Side-chain replacements in a nanobody against a DUF1318 protein

The surface that this nanobody covers is a largely helical face of a DUF1318 domain-containing protein from Enterobacterales. Arginines and lysines give the face positive charge, and among them lie nonpolar side chains, including leucine, valine and methionine. All structures here are computed, and each outcome is a change in binding that is predicted rather than measured.

Target sequence: MKAIYAGITAFFLLFSSASWALTLQDAKRQGLVGETLSGYLAPVNESAQAKEFADKINQARLEQYKKVAEQNGLRTEDVAKMAGKKLIDRAPSGEYVKGINGLWLKK

Starting nanobody: DVQLVESGGGLVQPGGSLRLSCAASESSSDVSEMAWYRQGPGEQRELVAVINFLDFAKYADSVKGRFTISRDNAKNMVYLLMSNLRPEDTAVYYCNRPNGSPWGQGTQVTVSS

Co-folded model of the target and the binder:
């Protein structure tokens, strides 16, 4: 179902529940999802909510990674890894990132 | 979703410099591009410069070599350093994502002879 919504989207359909009001910034602050070196979010815990949220954001990210890769003669995977390093480096205190050892670190 | 606040405009003489700033509330936590646009009196809004999440930048021909776009992702800031300003650079300058959010108020740049 819709989780429209480049940027924050007002959800008022009960069927589309509270997870649709959650912003990326909020999900990261709450420790629902975290950044990884691949350039994609991963669930910090294995809840269905976290996975569904990560999957939605990752679909949008893939489209941006493909665009940049095509424009610059790079592989999509390489663009994603470059983004992942930047996203981890800039993650603020209190957010989770998945370290080089594969374990979660709260910054 | 994203609030964009432009600042740093003003009145300058030809040949002068200004640095514009764009504060974004949430765009630094995503992989979107950021851009500066401008709209002169009676003109359509035009793209001036764009920077992607890897800091690759592109410029309109009319400003290439004079303007520099940059970003500080830790501060959620995007900048436009404008040098060697000309009267035709007079416009309201806006930051946004390409295909982006509602426009902010913009910041006026006036290059007065």
């Amino acid at each position: 179902m819709k989780a429209i919504y480049a940027g924050i989207t007002a959800f008022f359909l009960l069927f589309s529940s509270a997870s649709w009001a959650l912003t990326l910034q909020d999900a990261k602050r709450q420790g629902l999802v975290g950044e990884t070196l691949s350039g994609y979010l991963a669930p910090v815990n294995e809840s269905a909510q976290a996975k569904e949220f990560a999957d939605k954001i990752n679909q949008a990210r893939l489209e941006q990674y493909k665009k940049v890769a095509e424009q610059n003669g790079l592989r999509t995977e390489d663009v994603a890894k470059m983004a992942g390093k930047k996203l981890i480096d800039r993650a603020p205190s209190g957010e989770y990132v998945k370290g080089i050892n594969g374990l979660w670190l709260k910054k | 979703d994203v609030q964009l606040v432009e600042s740093g405009g003003g009145l300058v003489q030809p040949g002068g410099s200004l640095r514009l700033s764009c504060a974004a509330s949430e765009s630094s936590s995503d992989v979107s591009e950021m851009a500066w646009y401008r709209q002169g009196p009676g003109e359509q809004r035009e793209l001036v410069a764009v920077i992607n999440f890897l800091d690759f930048a592109k410029y309109a021909d009319s400003v290439k070599g004079r303007f520099t776009i940059s970003r500080d992702n830790a501060k959620n800031m995007v900048y436009l350093l404008m040098s060697n300003l000309r009267p035709e650079d007079t416009a309201v300058y806006y930051c946004n994502r390409p295909n982006g959010s509602p426009w902010g108020q913009g910041t006026q740049v006036t290059v007065s002879s």

The nanobody initially engages through its CDR1 and CDR2 loops. Its Glu33 and Asp55 form salt bridges with target Lys67 and Lys86, while its Val31, Phe53, Leu54 and Phe56 rest against the helices. Each trial modifies the best design so far, called the incumbent, and is compared with it.

1. Ser29Asp/Phe53Met/Phe56Met alters both loops. In CDR1, Ser29 grazes target Leu24, Lys28, Arg61 and Arg90; in CDR2, Phe53 lies against target Tyr65, Val68, Val79 and Ala83, and Phe56 against Asn72. The modelled interface improves, and the variant becomes the incumbent. Asp29 contacts target Leu24 and forms a salt bridge with Arg61, Met53 meets Gln64, Tyr65 and Val68, and Met56 stays on Asn72. The new charge pair plausibly helps, although the methionines may contribute.

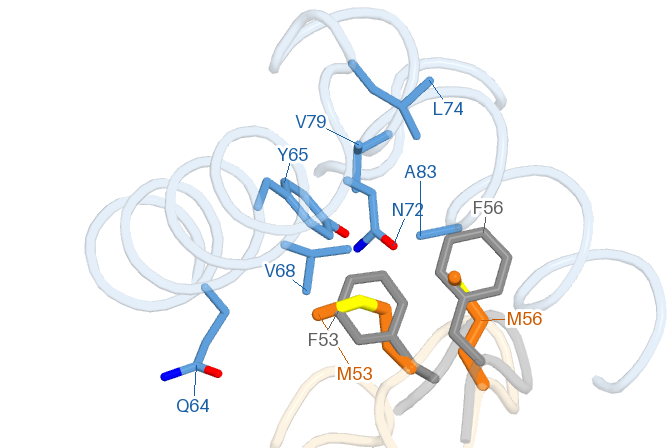
Phe53Met/Phe56Met near target Tyr65, Val68 and Asn72, with old side chains gray, new ones orange and target residues blue. Throughout, dashed lines are the polar contacts of just the one model drawn; a bond that most other predictions lack is treated as absent in the text.

2. Glu33Leu/Asn52Ala replaces the CDR1 partner of target Lys67 and a CDR2 residue touching target Val68. The predicted loss is large. No reliable binding arrangement emerges. Leucine cannot pair with lysine's charge and alanine has less reach than asparagine, so either could be responsible.

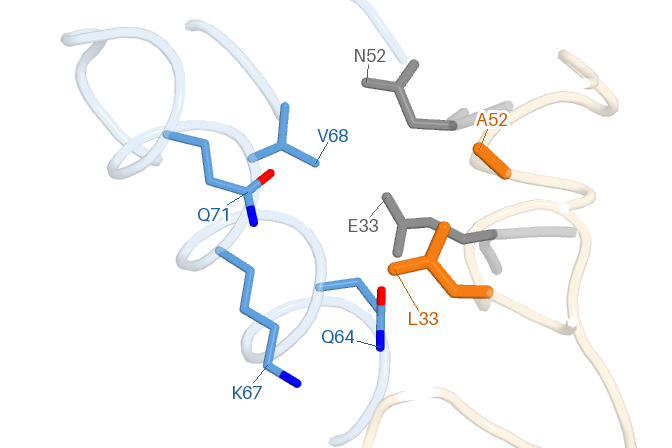
Glu33Leu/Asn52Ala beside target Gln64, Lys67, Val68 and Gln71.

3. Asp29Ala/Asp55Asn neutralizes two binder acids, the first paired with target Arg61, the second with Lys86 and Arg90. The variant comes out far behind in the prediction, and its placement is uncertain. Removing both charges probably sacrifices attraction to this basic surface.

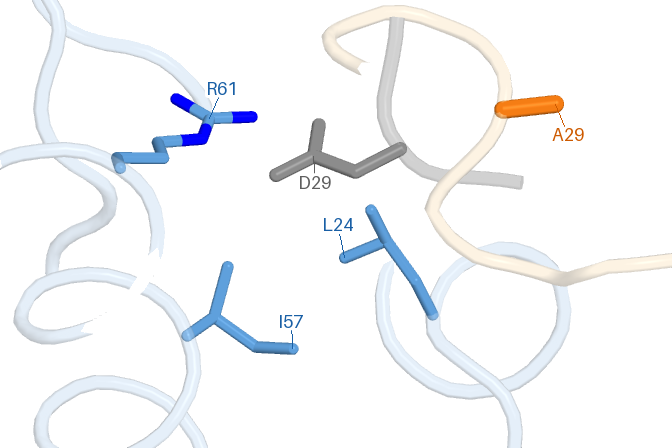
Asp29Ala laid onto the incumbent's pose, near target Leu24, Ile57 and Arg61.

4. Asp29Ser/Val31Tyr changes two CDR1 neighbors of target Arg61; Asp29 also touches target Leu24, and Val31 touches Tyr65. The pair is computed to be strongly unfavorable. Ser29 makes no lasting contact, Tyr31 lies against target Leu24, Ile57, Ala60 and Arg61, and binder Arg71 approaches the like charge of target Arg90. The lost salt bridge and the bulkier ring may both matter.

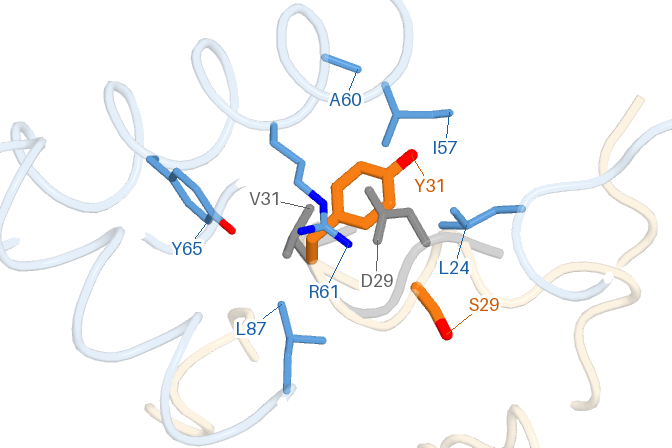
Asp29Ser/Val31Tyr with target Leu24, Ile57, Arg61 and Tyr65.

5. In Ser27Val/Ser32Trp/Lys58Arg, the original Ser27 rests on target Gln25, while Ser32 and Lys58 only brush target Gln64 and Gln71, respectively. The variant underperforms in silico. Trp32 hydrogen-bonds to target Gln64 and contacts Tyr65 and Val68, but the nanobody shifts, and its Asp29 leaves target Leu24 and Arg61. Accommodating the large indole may cost more than its contacts return.

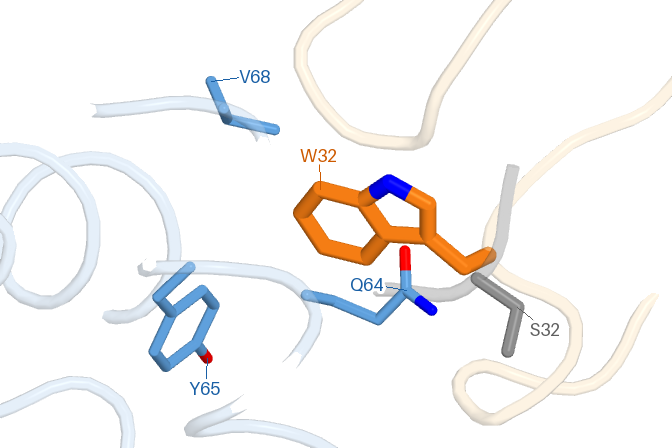
Ser32Trp beside target Gln64, Tyr65 and Val68.

6. Asp29Tyr/Glu33Tyr/Met53Glu replaces the acids paired with target Arg61 and Lys67, and the methionine against Gln64, Tyr65 and Val68. The modelled interface deteriorates sharply, leaving no dependable pose. Likely causes are the removal of salt bridges and the introduction of charge beside nonpolar side chains.

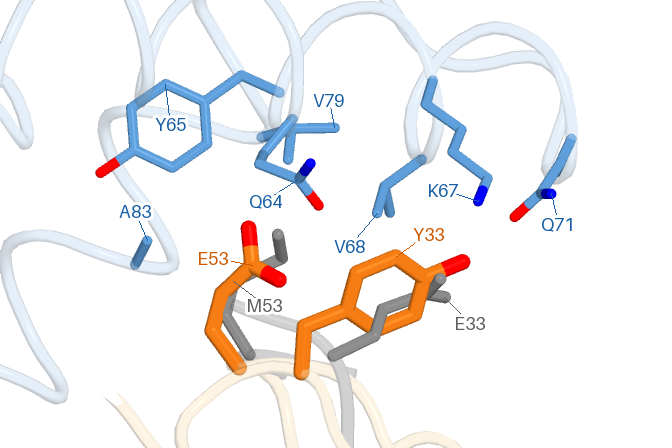
Glu33Tyr/Met53Glu laid onto the incumbent's pose, near target Tyr65, Lys67 and Val68.

7. Val31Arg/Ser32Arg lengthens adjacent CDR1 side chains, one touching target Arg61 and Tyr65, the other grazing Gln64. A large predicted loss follows. The new contacts cannot be assigned with confidence, but arginines here could crowd the helix and repel target Arg61 and Lys67.

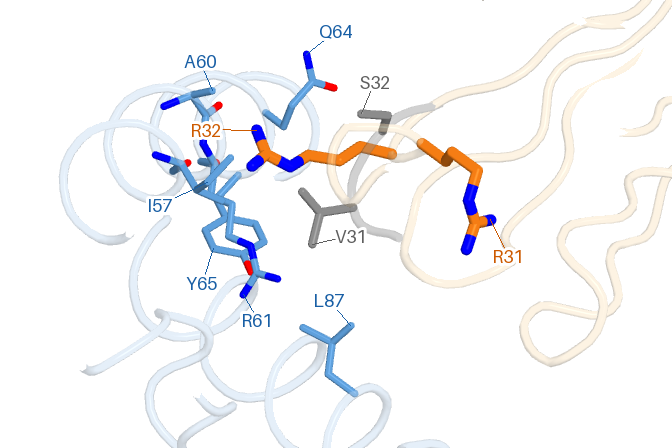
Val31Arg/Ser32Arg laid onto the incumbent's pose, near target Arg61, Gln64 and Tyr65.

8. Ser27Arg/Asp29Pro/Asp30Ser alters CDR1 where Ser27 meets target Gln25, Asp29 meets Leu24 and Arg61, and Asp30 meets Leu87. The combination is computed to be unfavorable. Arg27 and Pro29 make only glancing contacts, and Ser30 holds none steadily. The loop is less acidic, and proline may also restrict its shape.

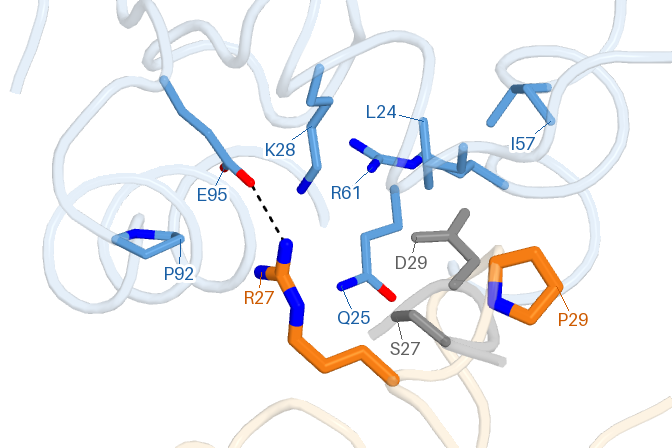
Ser27Arg/Asp29Pro with target Leu24, Gln25, Lys28 and Arg61.

9. Ser27Met/Asp29Thr/Ser32Ala again changes the binder residues on target Gln25, Leu24 and Arg61, along with the serine brushing Gln64. Predicted binding is essentially unchanged, and the incumbent stays. Neither Met27 nor Thr29 keeps a steady contact, while Ala32 still brushes Gln64. The contacts do not explain this tolerance, which suggests that the Arg61 salt bridge is dispensable in some settings.

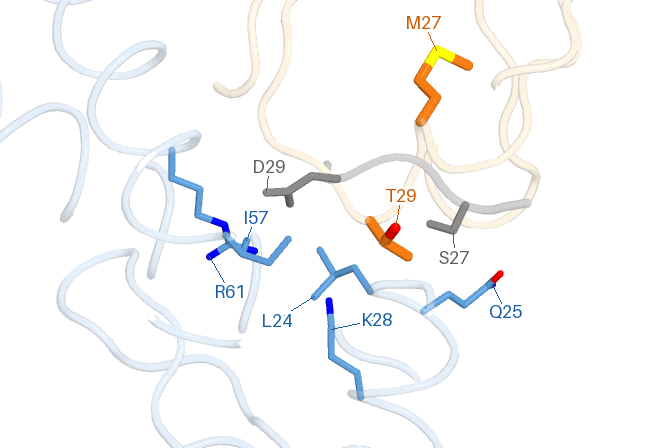
Ser27Met/Asp29Thr near target Leu24, Gln25 and Arg61.

10. Ser27Thr/Asp55Asn/Met56Thr replaces the serine on target Gln25, the acid paired with Lys86 and Arg90, and the methionine on Asn72. It underperforms badly in silico and finds no well-defined position. Asp55Asn now appears in two large predicted losses, implicating its charge, although neither trial isolates it.

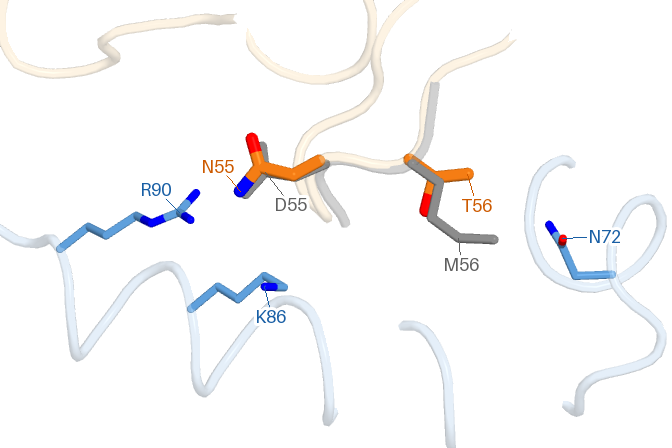
Asp55Asn/Met56Thr laid onto the incumbent's pose, near target Asn72, Lys86 and Arg90.

11. Ser27Arg/Val31Thr/Glu33Asp affects the CDR1 serine on target Gln25, the valine on Arg61 and Tyr65, and the acid paired with Lys67. The variant comes out behind in the prediction. Thr31 and Asp33 keep those partners, while Arg27 makes a backbone hydrogen bond with Gln25 but sits near target Lys28. Binder Asp29 and Asn52 lose packing against target Arg61 and Val68. Charge repulsion and a looser fit are both plausible causes.

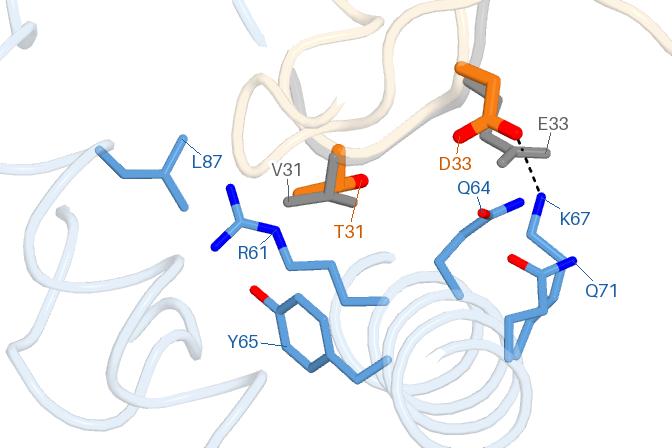
Val31Thr/Glu33Asp with target Arg61, Tyr65 and Lys67.

12. Asp30Phe/Ser101Gly changes a CDR1 acid lying on target Leu87 and a CDR3 serine with no steady contact. The result is a predicted gain, and both replacements are carried forward. Phe30 spreads across target Lys86, Leu87 and Arg90. Binder Glu26 pairs with target Arg29, and framework Asn73 and Asn76 hydrogen-bond to target Arg90, which loses its salt bridge to binder Asp55. A ring probably suits the leucine and the aliphatic stems of the basic residues, though an indirect effect of the noncontacting Gly101 remains possible.

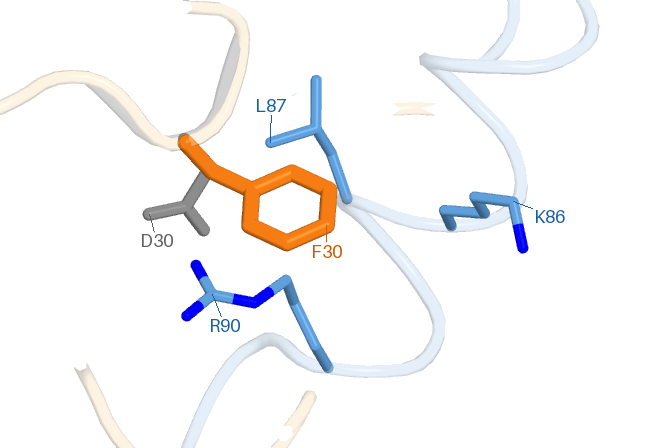
Asp30Phe beside target Lys86, Leu87 and Arg90.

13. Asp29Ile/Phe30Asp/Val31Glu replaces that ring, the acid paired with target Arg61, and the valine on Arg61, Gln64 and Tyr65. The modelled interface deteriorates greatly. Ile29 and Asp30 hold no steady contacts, and binder Glu26 loses its salt bridge. Glu31 pairs with target Arg61 but approaches target Glu35, so the relocated charge pair apparently cannot offset lost packing and new repulsion.

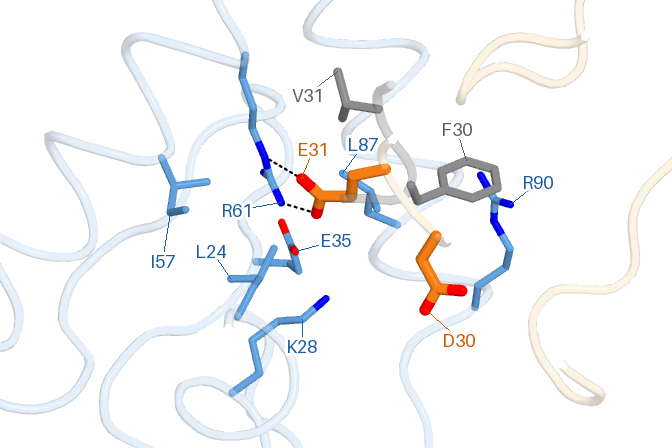
Phe30Asp/Val31Glu with target Glu35, Arg61, Leu87 and Arg90.

14. Asp29Phe/Phe30Asp/Met56Asn swaps the acid at target Arg61 with the ring on Lys86, Leu87 and Arg90, and replaces the methionine on Asn72. This is computed to be highly unfavorable. The nanobody shifts: Phe29 finds no stable partner, Asp30 touches target Arg90, and Asn56 hydrogen-bonds to target Asn72. CDR1 keeps its composition, which suggests that the placement of ring and charge matters, although Asn56 may share responsibility.

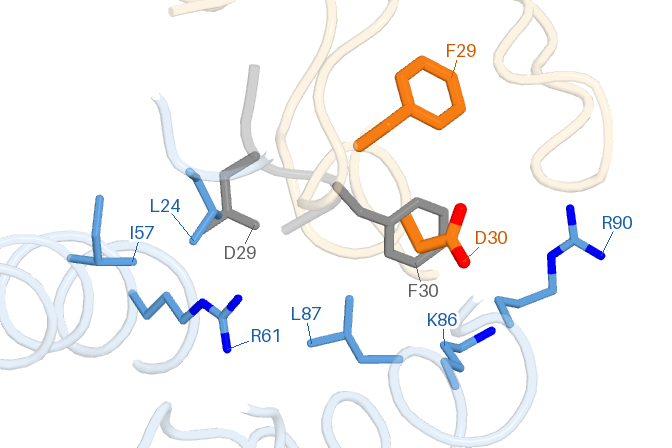
Asp29Phe/Phe30Asp near target Leu24, Arg61, Leu87 and Arg90.

15. In Ser27Gly/Ser28Asn/Leu54Phe, the outgoing Ser27 touches target Thr23, Ser28 grazes Leu24 and Gln25, and Leu54 of CDR2 lies on Met82, Ala83 and Lys86. The variant outperforms the incumbent in silico and succeeds it. Gly27 and Asn28 make only light contact, whereas Phe54 covers target Val68, Val79, Met82 and Ala83. Binder Met53 trades target Tyr65 and Val68 for Ala83. Fuller coverage of this nonpolar patch is a likely reason, but the CDR1 replacements may also help.

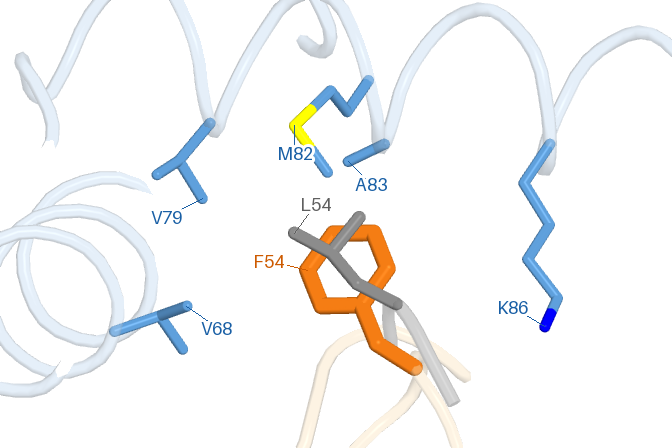
Leu54Phe with target Val68, Val79, Met82, Ala83 and Lys86.

16. Gly27Tyr/Asp29Leu replaces a glycine skimming target Thr23 and Leu24, and the aspartate that touches Leu24 and pairs with Arg61. The prediction puts it far behind, with no trustworthy placement. Added bulk in CDR1, lost charge, or both may be responsible.

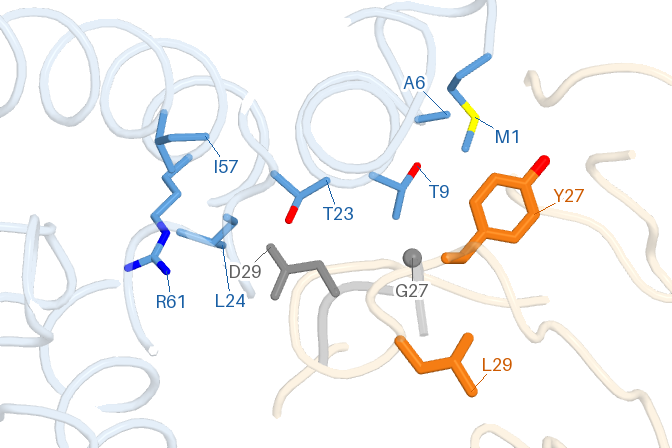
Gly27Tyr/Asp29Leu laid onto the incumbent's pose, near target Thr23, Leu24 and Arg61.

The best design overall is that of trial 15, which accumulates Ser27Gly/Ser28Asn/Ser29Asp/Asp30Phe/Phe53Met/Leu54Phe/Phe56Met/Ser101Gly. It comes out far ahead of the starting nanobody in the prediction, with a confidently modelled interface.

Final nanobody: DVQLVESGGGLVQPGGSLRLSCAASEGNDFVSEMAWYRQGPGEQRELVAVINMFDMAKYADSVKGRFTISRDNAKNMVYLLMSNLRPEDTAVYYCNRPNGGPWGQGTQVTVSS

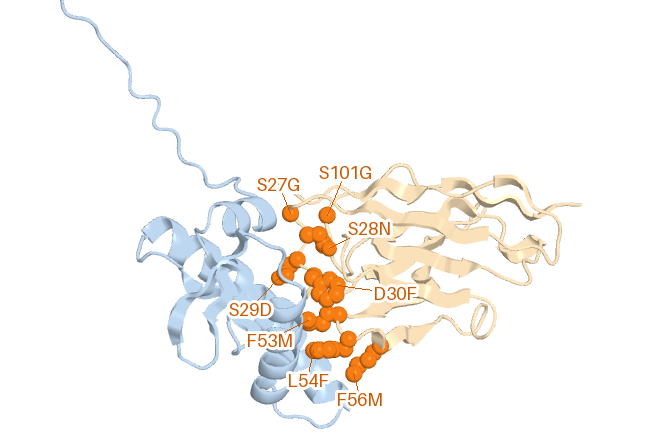
The whole final complex, with the target pale blue, the binder pale orange and side chains differing from the start as orange spheres.

Because the replacements come in groups, preferences at single positions remain inferences. The predictions favor binder acids facing the target's basic residues: Glu26 opposite Arg29, Asp29 opposite Arg61, Glu33 opposite Lys67, and Asp55 opposite Lys86. Among these charge pairs they favor nonpolar packing. Binder Phe30 covers target Lys86, Leu87 and Arg90; the compact Val31 fits against target Arg61, Gln64, Tyr65 and Leu87; the flexible Met53 lies along target Ala83, Lys86 and Leu87; and Phe54 occupies the target patch of Val68, Val79, Met82 and Ala83.

The predictions disfavor combinations that neutralize binder positions 33 or 55, put large or charged side chains at 31 or 32, or return 30 to aspartate. Aspartate is the safest choice at 29, although one threonine variant holds level. Overall, they favor rings and charges that add contacts while preserving the seating of both loops.